# Substitutions in a minibinder against a GNAT family N-acetyltransferase

Target, a GNAT family N-acetyltransferase: MLSISEATTNEQLDAVRTLIRTFVAWHRQRHNEDLALIDQYFDAKDFEAELAGLPGKYAPAKRGWLLLATYDGQAAGCVALREIDTQRCEMKRMFVYPEFQGKKVGRGLAETLIGEAKSLGYSTMLLDTSYRQVEALSLYASMGFKKIDPYYELPPELTNWLVFMQLSL

Starting binder and first baseline: MKTYIQEFKDMDGDDDELYADEDINLYLKDADGKFFFVDPEIVIGYGEPYLAFLKKEADAGNPRAIKSYKEFKKKYDEAMSQ

Computed backbone of the complex, before any changes:
Amino acid sequence: MLSISEATTNEQLDAVRTLIRTFVAWHRQRHNEDLALIDQYFDAKDFEAELAGLPGKYAPAKRGWLLLATYDGQAAGCVALREIDTQRCEMKRMFVYPEFQGKKVGRGLAETLIGEAKSLGYSTMLLDTSYRQVEALSLYASMGFKKIDPYYELPPELTNWLVFMQLSL
Amino acid sequence: MKTYIQEFKDMDGDDDELYADEDINLYLKDADGKFFFVDPEIVIGYGEPYLAFLKKEADAGNPRAIKSYKEFKKKYDEAMSQ
């Protein structure tokens, strides 16, 4: 049975850290032609600081939200929401363990996060992901996200590797 | 009329199917049979079937396909060259 809730306890936050580390490892293995881009996007110092400081920018006090999905009591996936400004938020750190694919975990996480973003008063949800992440891109497109131009500055090699999307809330 | 191009699994493990119409508008068809418009960038990482479809349509003289082929091929070649 799928359960989705805010990650608040140390155990829940550790489960999210493990999910996010597993995502990067999985991404490196599956898309190894992109290792330099992956390592540039997930800078080791900034990445480890984010994990150590969770919930950090995803905390409710920052108008964020950090979600953990469990399936039959096992950690299955995560996603985060952070504020860009009073009207715009960003979906970040979406990952579902491969063994839990086919159980609506990704859709459940995204729908729950979108609902909270609306409740917090955001009018726009943004995201970026590598064009290698076809499964995620397909899910987001089916939920109404549309491709947009980059919404923050990055080196050209990263902006050419990423797909930026927007959902009106 | 929409022409089938390829399929993908989404994050839930459902098969989504890629189609194009005669004007080279691109769509995904979800597992419930619903079509929704998509941008070509969502398929660059696995874009060989779509590129081949565009080449075939462009060789047949479809002006929208000629334009789309040039644009997509540039992005596809950049992605594959690393």

All structures and outcomes here are computed predictions, and none has been measured in an experiment.

## Variant 1: D12Q

Problem: What happens when the binder's loop residue Asp12 becomes a neutral glutamine?

Solution: D12Q is predicted to impair binding. Asp12 hydrogen-bonds to the backbone of the target's Gly102 and Arg107 and rests against Lys104, whereas the variant cannot be placed reliably. A short, charged side chain probably suits this stretch of backbone better.

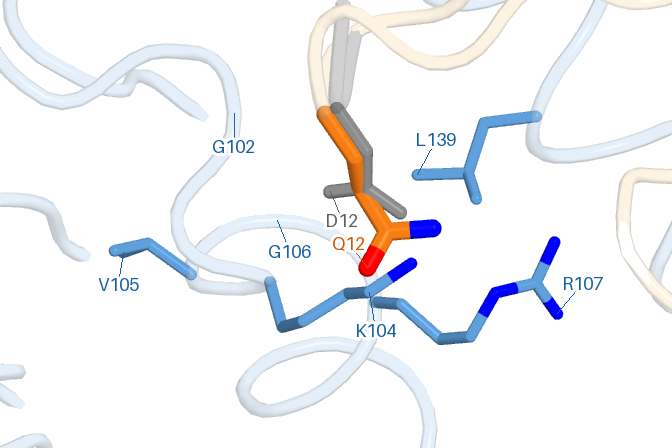
D12Q near the target's Gly102, Lys104 and Arg107, with the old side chain gray, the new one orange and target residues blue. Throughout, dashed lines are the polar contacts of just the one model drawn; the description keeps to bonds found in a majority of the models.

## Variant 2: Q82R

Problem: Does arginine in place of the binder's C-terminal Gln82 matter?

Solution: Q82R leaves computed binding about level, so the baseline stays. Gln82 lies against the target's Glu33, while arginine finds no lasting partner, which suggests that this contact is dispensable.

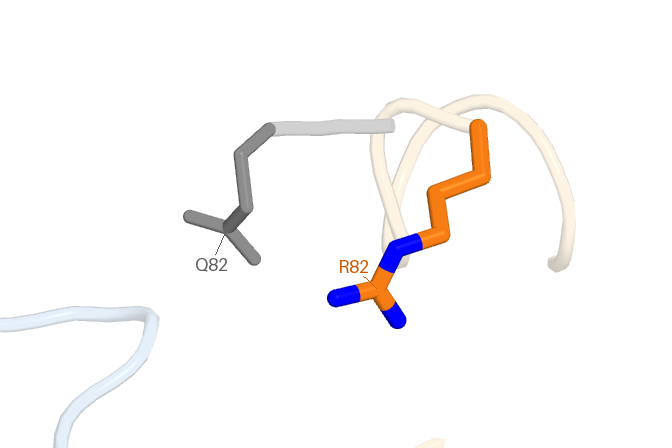
Q82R, with the old binder overlaid on the new pose and no target residue near enough to draw.

## Variant 3: F37Q

Problem: How does the binder fare with glutamine for Phe37 in its fourth strand?

Solution: F37Q is about equal by the score and is not kept. Phe37 only grazes the target's Lys146. Gln37 hydrogen-bonds to that lysine through its own backbone, without evident benefit.

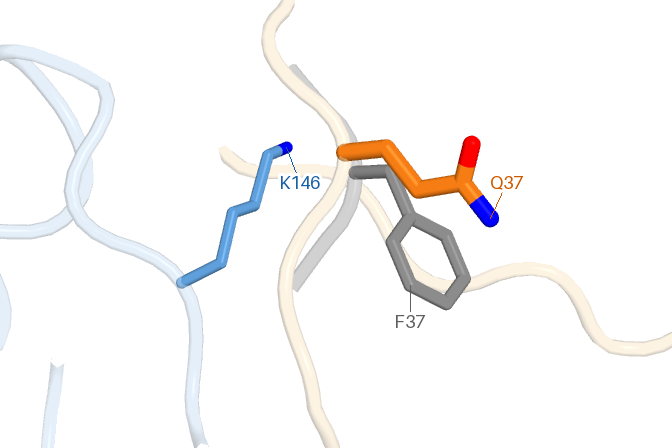
F37Q beside the target's Lys146.

## Variant 4: Q82H

Problem: What does histidine do in place of the binder's terminal Gln82?

Solution: Q82H has little effect on predicted binding and is set aside. Contact with the target's Glu33 gives way to packing against Leu37 and a hydrogen bond to Tyr131. Meanwhile the binder's Asp39 loses its bond to the backbone of the target's Lys147, so gains and losses may cancel.

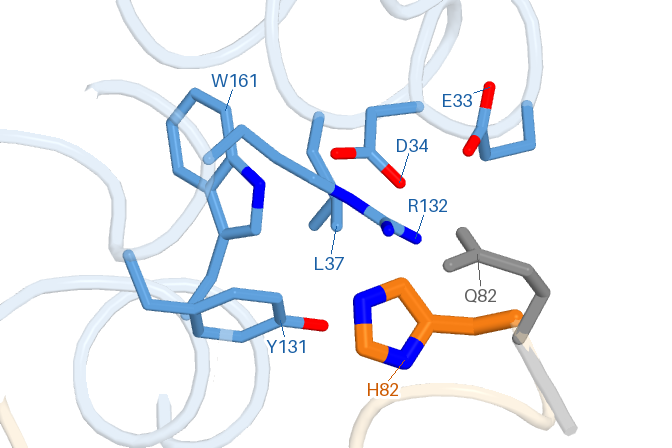
Q82H among the target's Glu33, Leu37 and Tyr131.

## Variant 5: M11Q

Problem: Glutamine is similar to methionine in size, but polar. What follows when it replaces the binder's loop residue Met11?

Solution: Computed binding goes down with M11Q. Met11 nestles among the target's Met94, Val96, Gly106, Glu135, Ala136 and Leu139, and its backbone bonds to that of Glu135. The variant has no dependable pose, plausibly because this largely nonpolar pocket cannot repay an amide for the water it sheds.

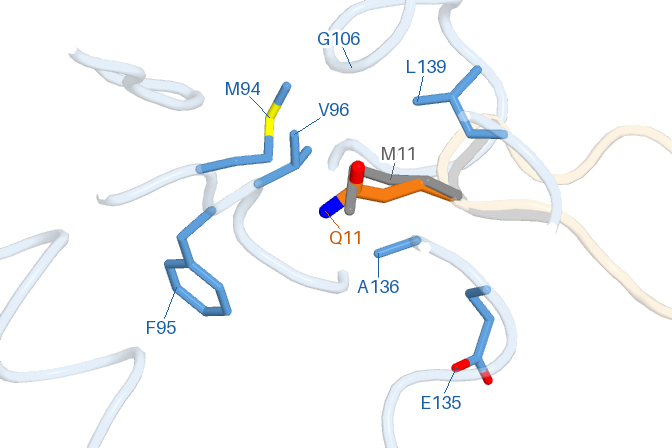
M11Q with the target's Met94, Val96, Ala136 and Leu139.

## Variant 6: D10L and V38N

Problem: The binder's Asp10, in the first strand, becomes leucine, and its loop residue Val38 becomes asparagine. What is the result?

Solution: D10L with V38N is far inferior by the score. Asp10 only skims the target's Arg107, Glu135, Ser138 and Leu139, and Val38 hardly reaches Ala141, yet the variant's placement becomes uncertain. Such light contacts do not explain the loss, and neither substitution can be blamed alone.

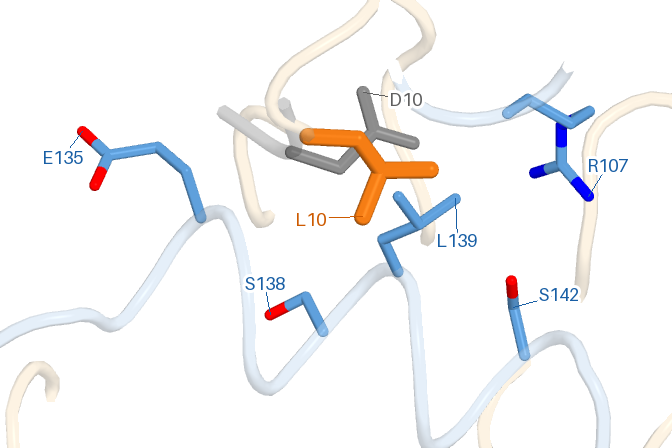
D10L near the target's Arg107, Glu135, Ser138 and Leu139.

## Variant 7: M11D

Problem: What if the binder's loop carries aspartate instead of Met11?

Solution: M11D is inferior by the score. Methionine's fit against the target's Met94, Val96 and Leu139 gives way to an unresolved binding mode. As with glutamine, the likely cause is a polar group at a hydrophobic site.

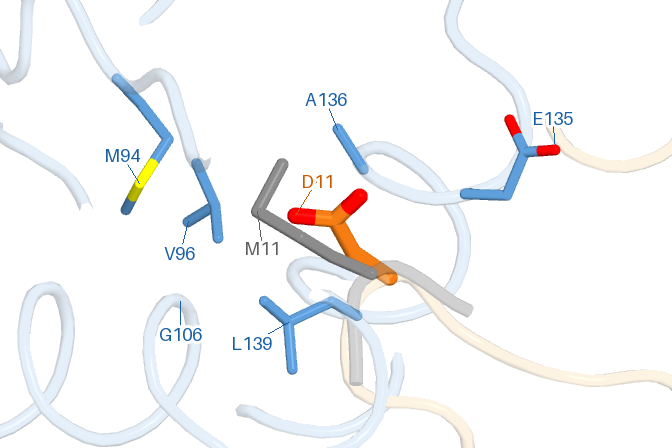
M11D amid the target's Met94, Val96, Glu135 and Leu139.

## Variant 8: L28R

Problem: How does arginine compare with Leu28 in the binder's third strand?

Solution: L28R is expected to impair binding. Leu28 sits against Ser138 on a target helix, and with arginine no trustworthy pose emerges. A long, charged side chain may be hard to accommodate there.

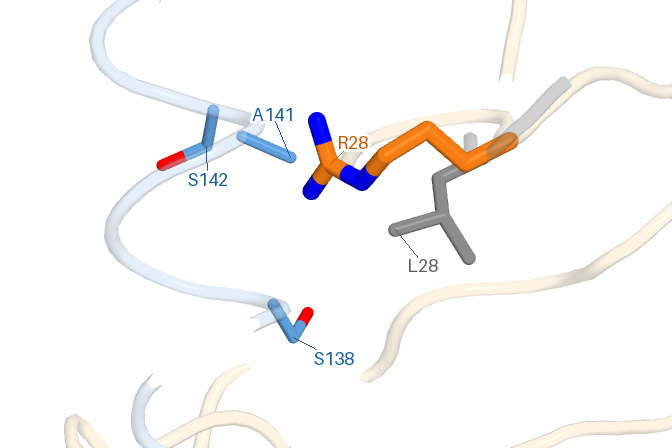
L28R facing the target's Ser138, Ala141 and Ser142.

## Variant 9: F36H and F37E

Problem: In the binder's fourth strand, Phe36 becomes histidine and Phe37 becomes glutamate. How does the pair fare?

Solution: Computed binding goes up sharply with F36H and F37E, and this variant becomes the baseline. Phe36 simply leans on the target's Ala141 and Ser142, whereas His36 hydrogen-bonds to the backbone of both. Glu37 turns a glancing contact with the target's Lys146 into a backbone hydrogen bond. Nearby, the target's Lys147 gains a salt bridge to the binder's Glu41 and loses its bond to Asp39.

Histidine's polar ring may suit exposed backbone, and Gln37 made the same Lys146 bond to no effect. Still, neither substitution is tested alone, so the credit belongs to the pair.

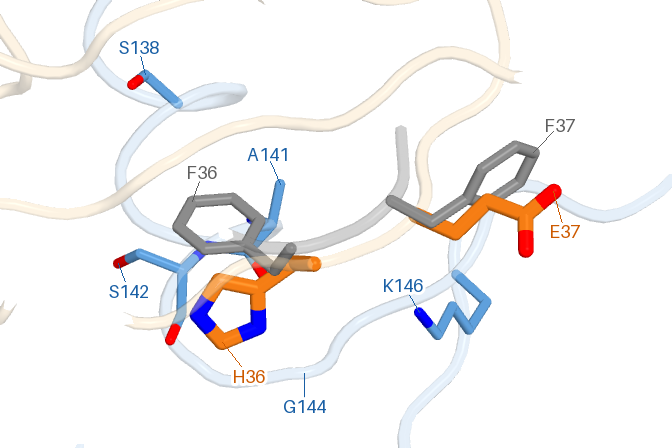
F36H and F37E beside the target's Ala141, Ser142 and Lys146.

## Variant 10: A79R

Problem: What comes of replacing Ala79, in the binder's second helix, with arginine?

Solution: A79R is predicted to improve binding and joins the baseline. Like alanine, Arg79 touches the target's Tyr131, but its backbone hydrogen bond shifts from Arg132 to Tyr131, and it also bonds to the backbone of Asn160. The binder's Met80 now settles against the target's Tyr131 and Arg132. Arginine's reach seems to secure this end of the helix.

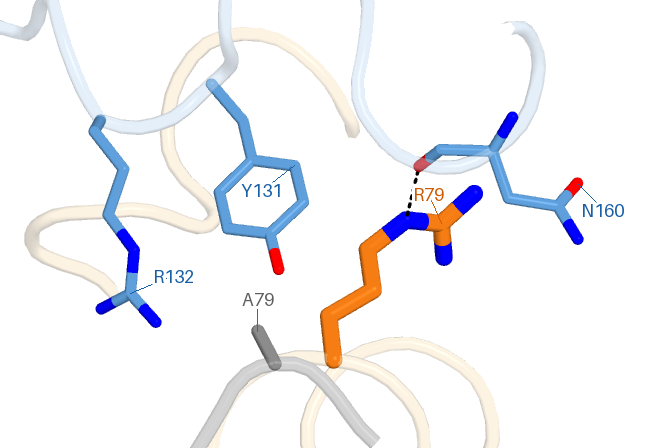
A79R with the target's Tyr131, Arg132 and Asn160.

## Variant 11: D10H and I42Y

Problem: Histidine replaces the binder's strand residue Asp10, and tyrosine replaces its loop residue Ile42. What happens?

Solution: D10H with I42Y is predicted to impair binding severely. In this baseline, Asp10 forms a salt bridge with the target's Arg107 and touches Ser138 and Leu139, while Ile42 meets Lys147. The variant docks in no convincing way. Lost charge, added bulk or both could be responsible.

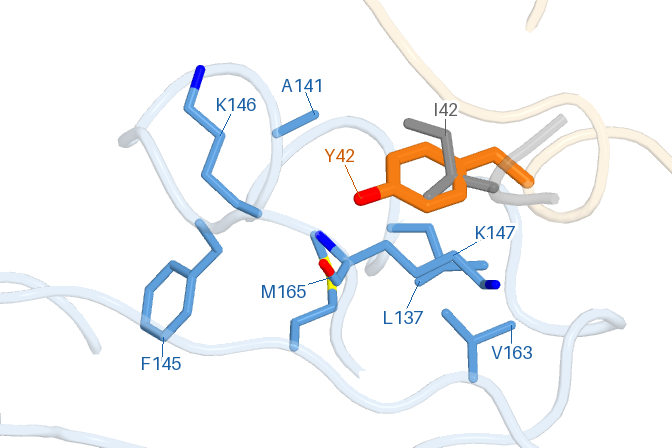
I42Y near the target's Leu137, Ala141 and Lys147.

## Variant 12: D12Q

Problem: What does glutamine at the binder's loop position 12 do in the current baseline?

Solution: D12Q sends computed binding far down. Asp12 hydrogen-bonds to the backbone of the target's Gly102, Val105, Gly106 and Arg107, but Gln12 merely brushes Gln101, Gly106, Arg107 and Leu139. The binder's Asp10 also loses its salt bridge and packing. Backbone NH groups at the start of a helix often cradle an anion, which would explain the preference for aspartate in both backgrounds.

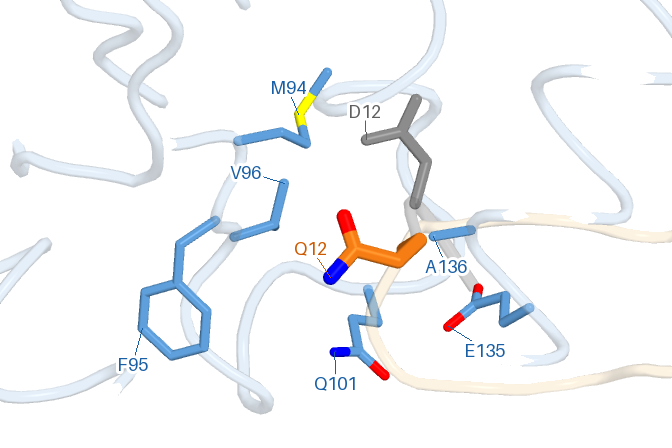
D12Q, with the old binder overlaid on the new pose, near the target's Met94, Gln101 and Glu135.

## Variant 13: L28I and Y46W

Problem: What is the effect of isoleucine for the binder's strand residue Leu28, together with tryptophan for its loop residue Tyr46?

Solution: L28I with Y46W roughly ties the baseline by the score and is not carried forward. Leu28 presses on the target's Ala141 and Ser142, while Ile28 scarcely reaches Ser138 and Ala141. Trp46 keeps tyrosine's contact with the target's Val134 and adds Glu135. The changes may offset each other, or each may matter little.

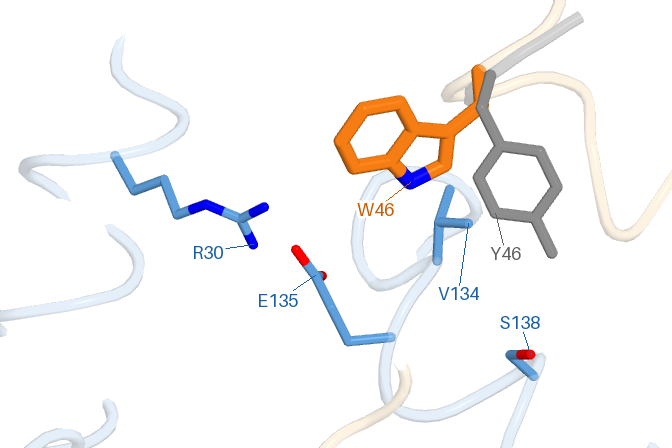
Y46W beside the target's Arg30, Val134 and Glu135.

## Variant 14: H36Y

Problem: How does tyrosine compare with His36 in the binder's fourth strand?

Solution: By the score, H36Y is greatly inferior. Tyr36 still lies against the target's Ser142 but lacks histidine's hydrogen bond to its backbone. Phenylalanine lacked it too, suggesting that this site prefers a compact ring with a well-placed nitrogen.

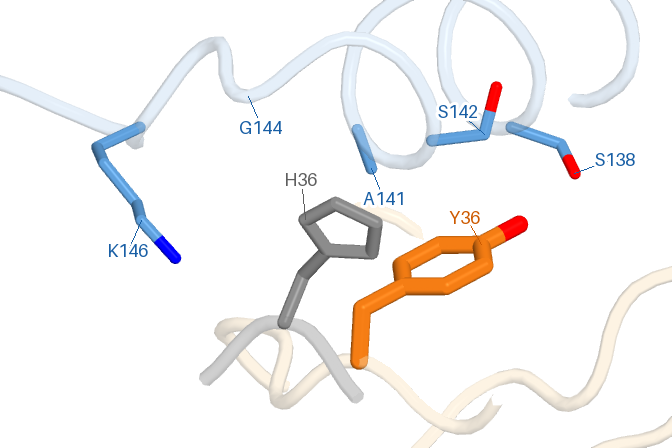
H36Y next to the target's Ala141 and Ser142.

## Variant 15: D16V

Problem: What follows when Asp16, in the binder's second strand, becomes valine?

Solution: D16V is superior by the score and is kept. Asp16 hydrogen-bonds to the target's Ser138, which Val16 hardly contacts. The binder's Phe8, Ile42 and Tyr46 gain packing against the target's Val134, Leu137 and Glu135, respectively, although Asp10 loses its salt bridge and both Asp10 and Leu28 lose some packing. Valine's preference for strands may help, but the contacts alone do not settle the cause.

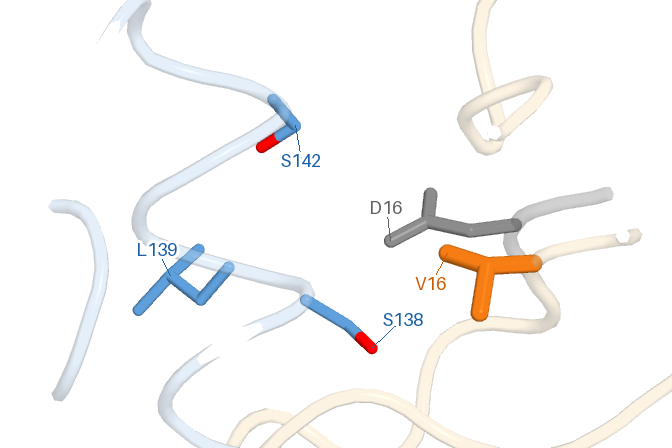
D16V near the target's Ser138, Leu139 and Ser142.

## The resulting design: D16V, F36H, F37E and A79R

Variant 15 is the best overall. It is far superior to the start by the score, and its interface is modelled with confidence.

Final sequence: MKTYIQEFKDMDGDDVELYADEDINLYLKDADGKFHEVDPEIVIGYGEPYLAFLKKEADAGNPRAIKSYKEFKKKYDERMSQ

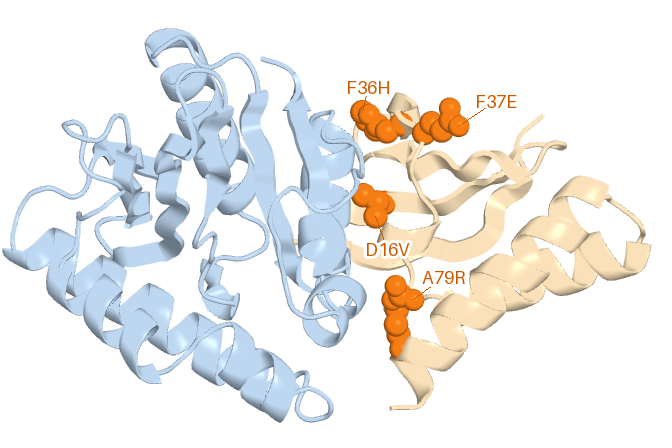
The final complex, with the target pale blue, the binder pale orange and the side chains of D16V, F36H, F37E and A79R as orange spheres.

## What this target wants from a binder

The predictions favor a binder loop with hydrophobic Met11 in the pocket formed by the target's Met94, Ala136 and Leu139, and Asp12 against the target backbone from Val105 to Arg107. They also favor His36, introduced with Glu37, beside the target's Ser142, although its hydrogen bond is not evident in the final model. A long hydrogen-bond donor, arginine, suits binder position 79, and valine is preferred to aspartate at 16.

The binder's Phe8, Leu28, Ile42, Ile44 and Tyr46 supply further packing, while Asp14 and Glu41 pair with the target's Lys104 and Lys147. Most of these are not tested individually. Binder position 82 appears tolerant.

The predictions argue against glutamine or aspartate at binder position 11, glutamine at 12, arginine at 28 and tyrosine at 36. Replacing Asp10 also calls for caution, though it is only ever changed alongside another residue.